The target is the plasmid stabilization system protein ParE from Treponema.

Target sequence: MNNFKVSYTKKAEADLDRIYDFVANEYHNLNAAVRLLQQLTKAVDDLSFMADSYHHFQEEPYLSEGIRYFSEGKYSVFYKIIDDTAYVIRIVPGAIDLLKALSEIV

Starting nanobody, numbered sequentially rather than by an antibody scheme: QVQLQESGGGLVQAGGSLRLSCAASGSISSARIMGWYRQAPGKEREFVAAIRRSGRLDYADSVKGRFTISRDNAKNTVYLQMNSLKPEDTAVYYCAVLLRYESSKLYWGQGTQVTVSS

In silico complex, binder last:
């Protein structure tokens, strides 16, 4: 089993802040927002042993750049592996235009 | 990992004020969420106030205008200023922190009792 370090980019951190703010504002339920963040960050922590198991994103140039992704609930998590580290690049709602969301990393 | 210790609770007459403090054993400057919850006997723990990483403040409707949350990153401390206290504010108050991305765990303090007598 491969072990990976897990790191968030600044963009991924901002994505998590936006997700929290959206849930907290929309539903007036800070407990639900906290639980969602815990769910997402736990799934990301599992990349420490799962990073090489998820599919590559099939659109160029992201495929050639080694961008991988998985779904957790209603969200897609995008990351890439460099050496022994999985770098989380974006965490976005599944209904969002994924090519537009990814365009900020190329 | 962080440990949280609340202080400043006690007995106060209705209309009075208390200031709760929550000292953290590690840095909270990167905390995604810092806040206060409370639990009265026989009731579920309920949200009171929080500071988001953005600096935005959130308050339960029952405390808006009376309670103010703040933090001092240099002291690794979060505060809850409670004014115009009412008997229904009587509860154990818990500090809570969610750290960024290296932990899926919500950290809780041990709680401090606030009792508001009429």
């Amino acid at each position: 089993m491969n072990n990976f370090k897990v790191s968030y980019t600044k963009k991924a951190e901002a994505d998590l802040d936006r997700i929290y703010d959206f849930v907290a504002n929309e539903y007036h339920n800070l407990n639900a927002a906290v639980r969602l963040l815990q769910q997402l960050t736990k799934a990301v922590d599992d990349l420490s042993f799962m990073a090489d198991s998820y599919h590559h994103f099939q659109e160029e140039p992201y495929l050639s750049e080694g961008i991988r992704y998985f779904s957790e609930g209603k969200y897609s998590v995008f990351y890439k592996i460099i050496d022994d580290t999985a770098y989380v690049i974006r965490i976005v709602p599944g209904a969002i235009d994924l090519l537009k969301a990814l365009s900020e990393i190329v | 990992q962080v440990q949280l210790q609340e202080s400043g609770g006690g007995l106060v007459q209705a209309g009075g004020s208390l200031r709760l403090s929550c000292a953290a054993s590690g840095s909270i400057s990167s905390a995604r969420i810092m806040g206060w919850y409370r639990q009265a006997p026989g009731k579920e723990r309920e949200f009171v106030a929080a500071i988001r990483r953005s600096g935005r403040l959130d308050y339960a409707d029952s405390v808006k205008g009376r309670f103010t949350i703040s933090r001092d990153n240099a002291k690794n401390t979060v505060y809850l200023q409670m004014n115009s206290l009412k008997p229904e504010d009587t509860a154990v108050y818990y500090c809570a922190v969610l750290l960024r991305y290296e932990s899926s765990k919500l950290y809780w303090g041990q709680g401090t009792q606030v009792t508001v007598s009429s």

Every structure and change in binding described here is a prediction, not a measurement.

## Mutant 1

What does D58E do in the binder's CDR2? It comes out behind in the prediction. D58 rests against target L30, and with glutamate the complex cannot be modelled reliably. The charge is unchanged, so the extra length may be the trouble.

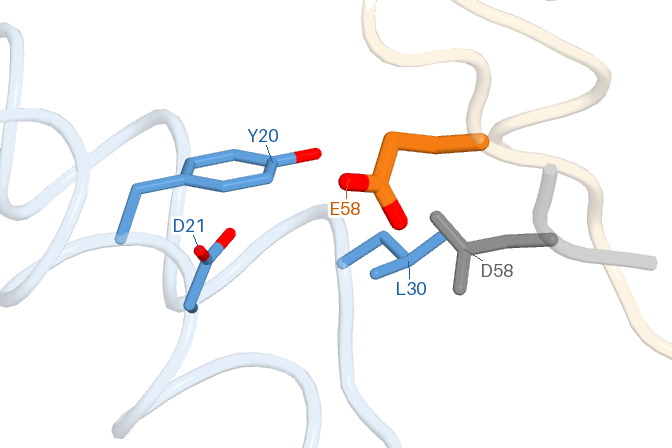
D58E near target Y20, D21 and L30, with the old side chain gray, the new one orange and target residues blue. Each close-up shows one of several predicted models, with close polar atoms joined by dashes; the text follows the consensus of the predictions, so the two can differ.

## Mutant 2

How does R52N+D58L, both in CDR2, fare? Predicted binding is weaker. Binder R52 lies against target Y20, forms a salt bridge with D21 and hydrogen-bonds to N25. Asparagine is shorter and cannot make that bridge, while leucine removes the charge at 58. The pose becomes uncertain, and either edit could be responsible.

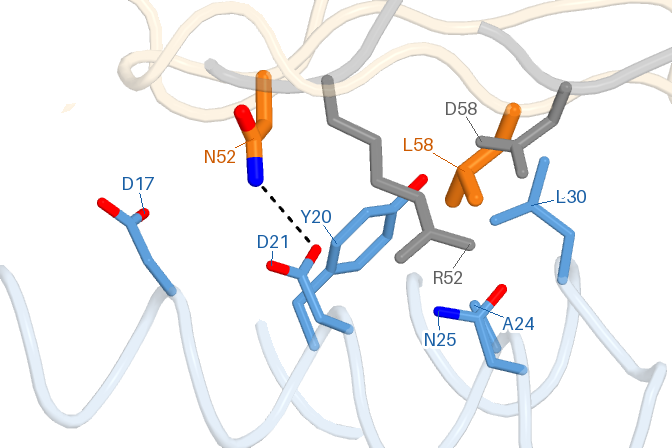
R52N+D58L near target Y20, D21, N25 and L30.

## Mutant 3

What about R32K+S54D, in CDR1 and CDR2? The pair is inferior by the score. Binder R32 contacts target L16 and L37 and pairs with D17, while S54 grazes D21. Lysine keeps the charge with less reach, and aspartate may repel D21, but no dependable pose emerges to check either idea.

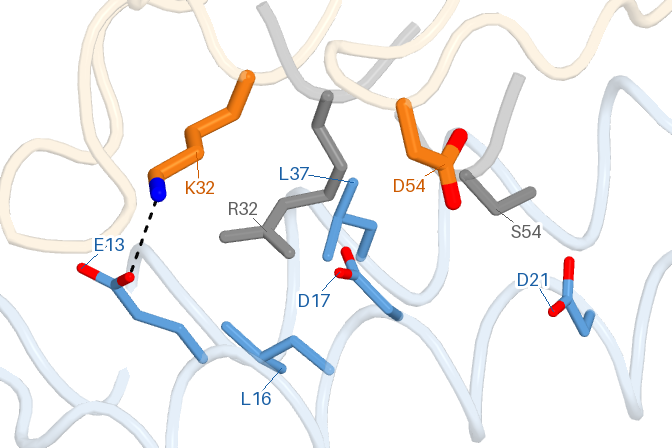
R32K+S54D near target L16, D17, D21 and L37.

## Mutant 4

Does CDR2 take D58I? The prediction puts it behind the incumbent. Isoleucine might seem a natural partner for target L30, yet the binder's placement becomes doubtful. Position 58 apparently needs something other than a greasy surface.

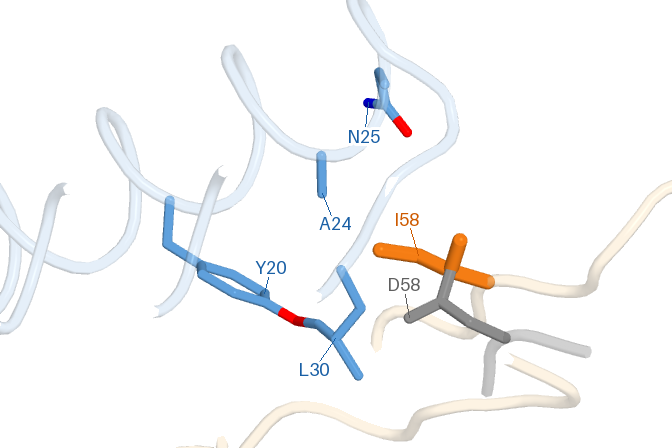
D58I near target Y20, N25 and L30.

## Mutant 5

What follows from S103N+S104I in CDR3? Predicted binding weakens. Binder S103 only brushes target T41 and D45, while S104 touches K42 and hydrogen-bonds through its backbone to Q38. Larger side chains may crowd this helix, though the mutant's pose is too uncertain to tell.

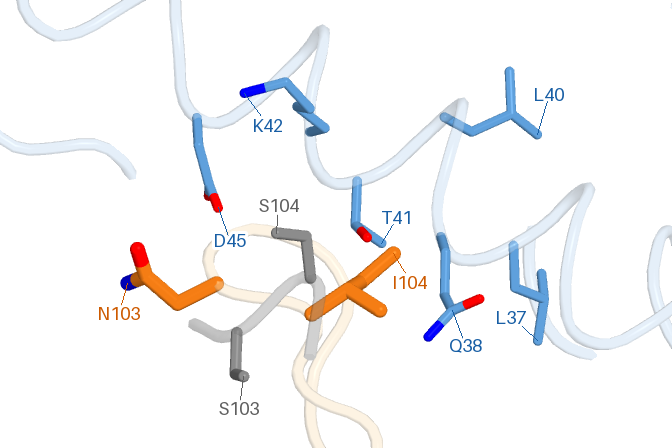
S103N+S104I laid onto the earlier pose, near target Q38, T41, K42 and D45.

## Mutant 6

How does I33R in CDR1 compare? By the score, it is inferior. Binder I33 sits against the ring of target Y20, and arginine yields no trustworthy complex. A long, charged side chain probably suits this hydrophobic spot poorly.

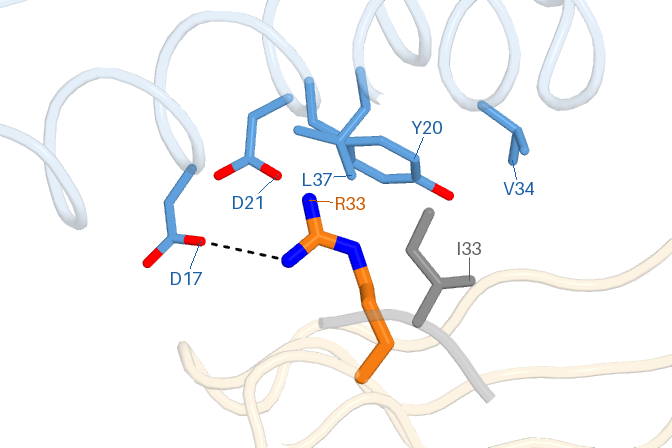
I33R near target Y20, V34 and L37.

## Mutant 7

Where does R56Q+L98A, in CDR2 and CDR3, land? It comes out behind in the prediction. Binder R56 hydrogen-bonds to target N25, and L98 leans on L37. The edits remove a charge and some hydrophobic bulk, but the resulting model is unreliable and their effects cannot be separated.

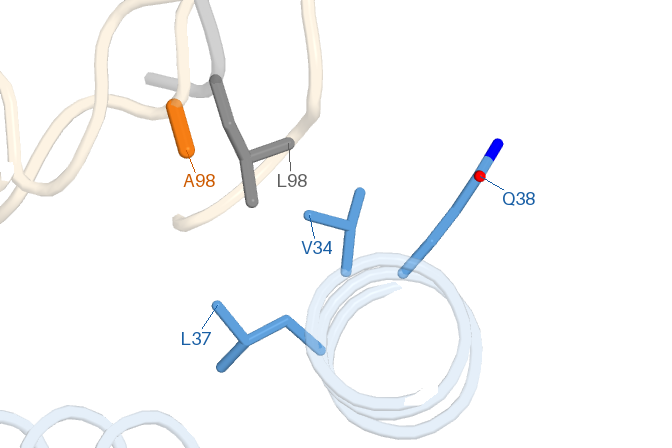
L98A near target V34, L37 and Q38.

## Mutant 8

And L98P in CDR3? Predicted binding is about the same. The pose shifts, and proline meets target Q38 where leucine met L37. Binder R52 and S54 gain polar contacts with target D17, while D58 leaves L30 and R100 loses its salt bridge to E13. Gains and losses seem to cancel, and the starting design remains the incumbent.

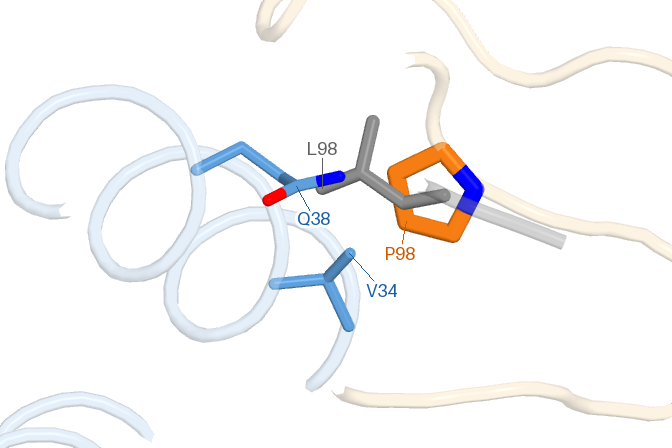
L98P near target V34 and Q38, with the old binder laid onto the new pose.

## Mutant 9

What happens with I33L+S104P, in CDR1 and CDR3? The mutant is inferior by the score, and its placement is unsettled. Leucine reshapes the side chain facing target Y20. Proline restricts the backbone where binder S104 bonds to target Q38. Either could disturb the fit.

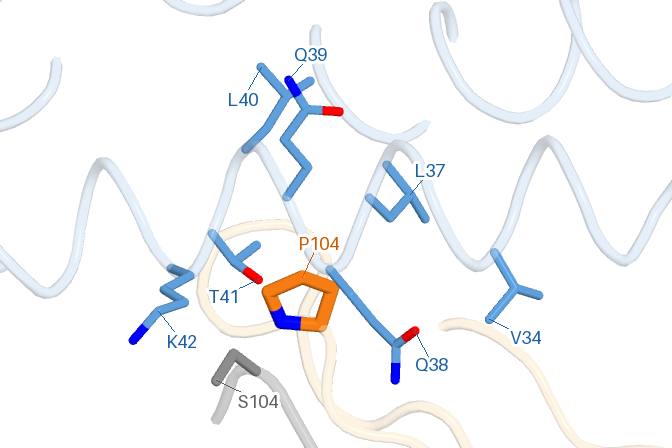
S104P laid onto the earlier pose, near target Q38, T41 and K42.

## Mutant 10

How does CDR3 respond to S104D+L106R? Predicted binding is weaker. Aspartate could in principle pair with target K42, but D45 is also near, and arginine replaces a leucine resting on target V34. The new charges may be hard to accommodate, though no credible pose shows how.

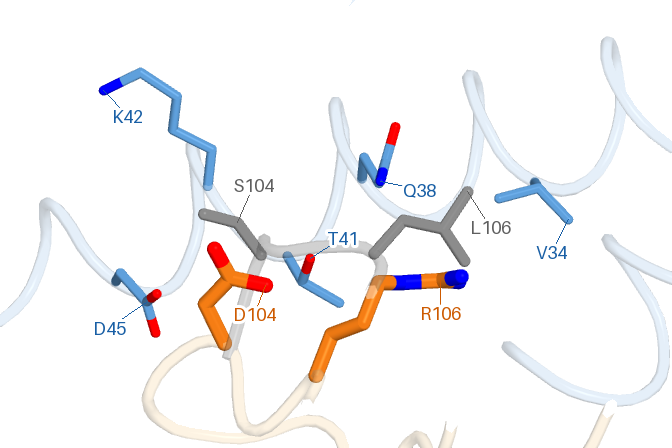
S104D+L106R near target V34, K42 and D45.

## Mutant 11

What comes of I33M+Y101F, in CDR1 and CDR3? It comes out ahead in the prediction and becomes the incumbent. Flexible M33 lightly touches target Y20, L30 and V34, where isoleucine pressed on Y20. Without its hydroxyl, the ring at 101 moves from target Y8 to E13. Binder R32 and L98 now reach Y20, and R100 gains a salt bridge to D17. This repacking may explain the gain, but neither edit can be credited alone.

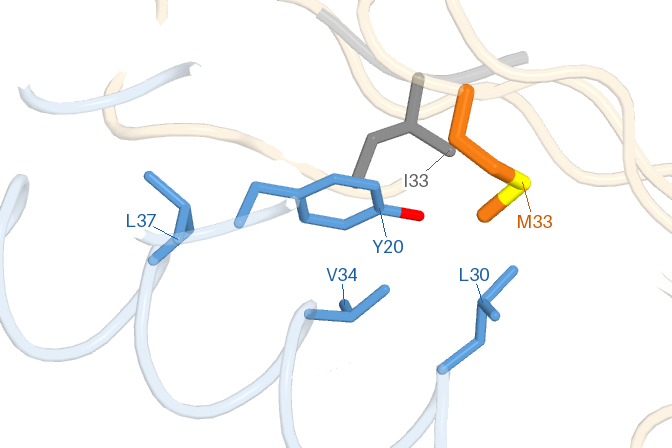
I33M near target Y20, L30, V34 and L37.

## Mutant 12

What does S104G do in CDR3? It is superior by the score and is carried forward. In the incumbent, S104 contacts target L37 and hydrogen-bonds with Q38 and T41, whereas glycine only skims Q38, T41 and K42.

The pose shifts: binder M33 and F47 settle on target V34, and R32 gives up D17 and Y20 for a hydrogen bond to Y8. Binder Y37 loses its bond to target N31. Glycine's small size and flexibility may let the binder reseat, which fits the poorer results of mutants carrying isoleucine, proline or aspartate here.

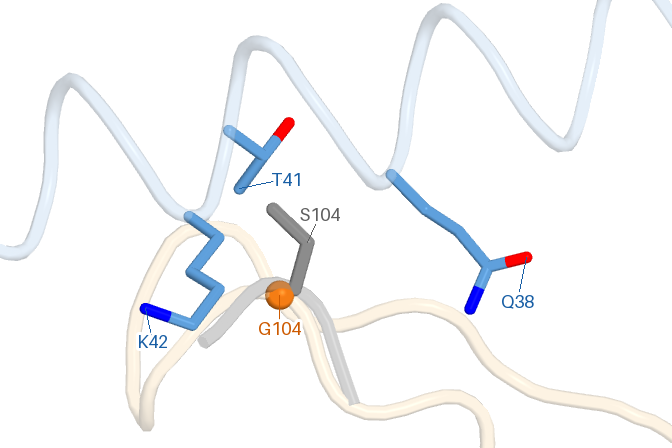
S104G near target Q38, T41 and K42, with the old binder laid onto the new pose.

## Mutant 13

How does D58N in CDR2 fare? Predicted binding is far weaker. Binder D58 now touches and hydrogen-bonds to target Y20, close to the like-charged D21. Asparagine should ease that repulsion, yet the pose becomes unreliable. Since glutamate and isoleucine also scored worse, both aspartate's length and its charge seem to matter.

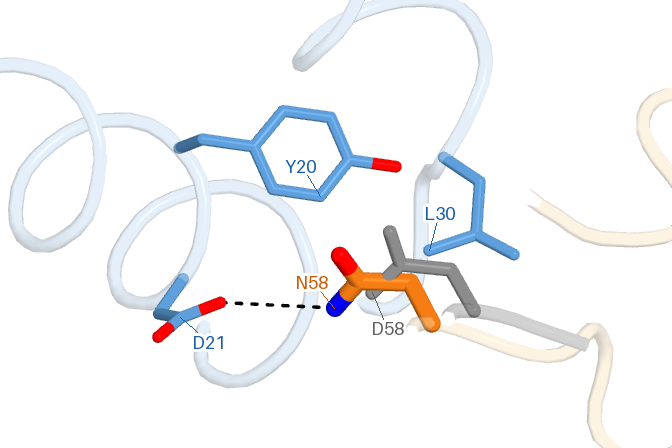
D58N near target Y20, D21 and L30.

## Mutant 14

What about E102K+L106N in CDR3? The prediction leaves it far behind. Binder E102 bonds through its backbone to target D45, which lysine hardly reaches despite its complementary charge. N106 replaces leucine's packing against target Q38 with a hydrogen bond. Binder R52 loses its bond to the target D17 backbone, while D58 moves away from D21. These changes do not clearly explain so large a drop.

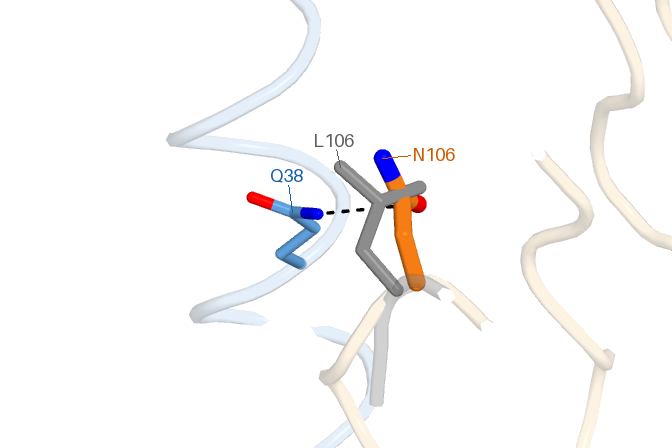
L106N beside target Q38.

## Mutant 15

Where does R32N+S103G, in CDR1 and CDR3, land? It is far superior by the score and becomes the incumbent. Binder R32 engaged target Y8, E13 and L37, whereas the shorter N32 hydrogen-bonds to T41. G103 keeps serine's backbone bond to target D45.

Binder R100 gains packing against target Y8, L98 against T41 and D58 against L30, while M33 leaves Y20. Smaller side chains may give their neighbours room, though the edits share the credit.

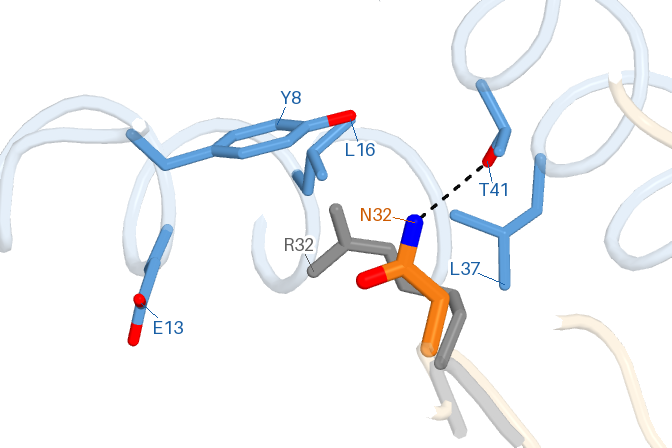
R32N near target Y8, E13, L37 and T41.

## Mutant 16

What follows from N32R+D58I, in CDR1 and CDR2? Predicted binding is much weaker, and the complex is poorly defined. The edits replace the binder side chains that hydrogen-bond to target T41 and Y20. D58I scored worse on its own earlier, so this result does not isolate the value of N32.

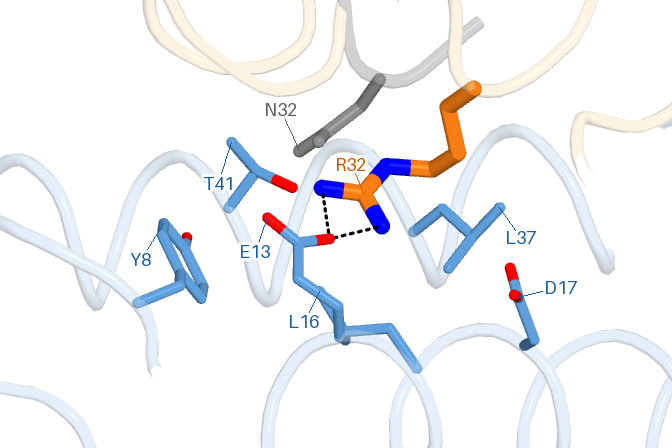
N32R near target Y8, E13, L37 and T41.

## What the predictions favor

The best design is mutant 15, carrying R32N+I33M+Y101F+S103G+S104G. It comes out far ahead of the start in the prediction, with a confidently modelled interface.

Final sequence: QVQLQESGGGLVQAGGSLRLSCAASGSISSANMMGWYRQAPGKEREFVAAIRRSGRLDYADSVKGRFTISRDNAKNTVYLQMNSLKPEDTAVYYCAVLLRFEGGKLYWGQGTQVTVSS

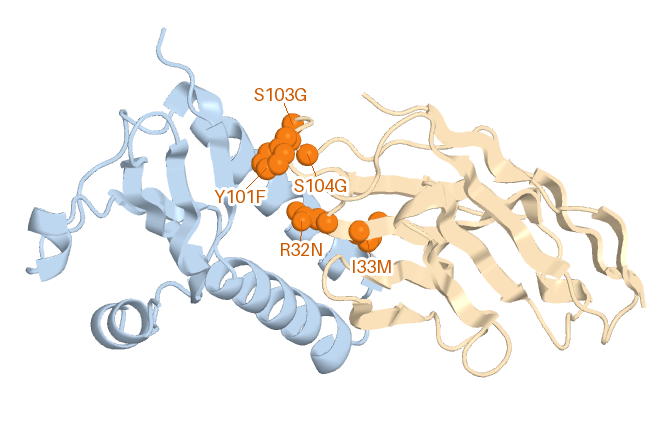
The final complex, with the target pale blue, the binder pale orange and side chains that differ from the start as orange spheres.

The predictions favor positive charge facing the target's acidic helix: binder R52 and R56 pair with D17 and D21, and R53 and R100 with E13. Nonpolar side chains cover the hydrophobic surface, with binder M33 and F47 on target V34, L98 on L37 and F101 on V6. Short polar side chains supply hydrogen bonds, from binder N32 to target T41, S54 to D17 and D58 to Y20. Glycines at binder 103 and 104 let the backbone bond to target D45 and Q38.

The predictions argue most clearly against replacing binder D58 or putting arginine at 33. Less certainly, since those edits came in pairs, they disfavor larger residues at 103 and 104 and polar ones at 106.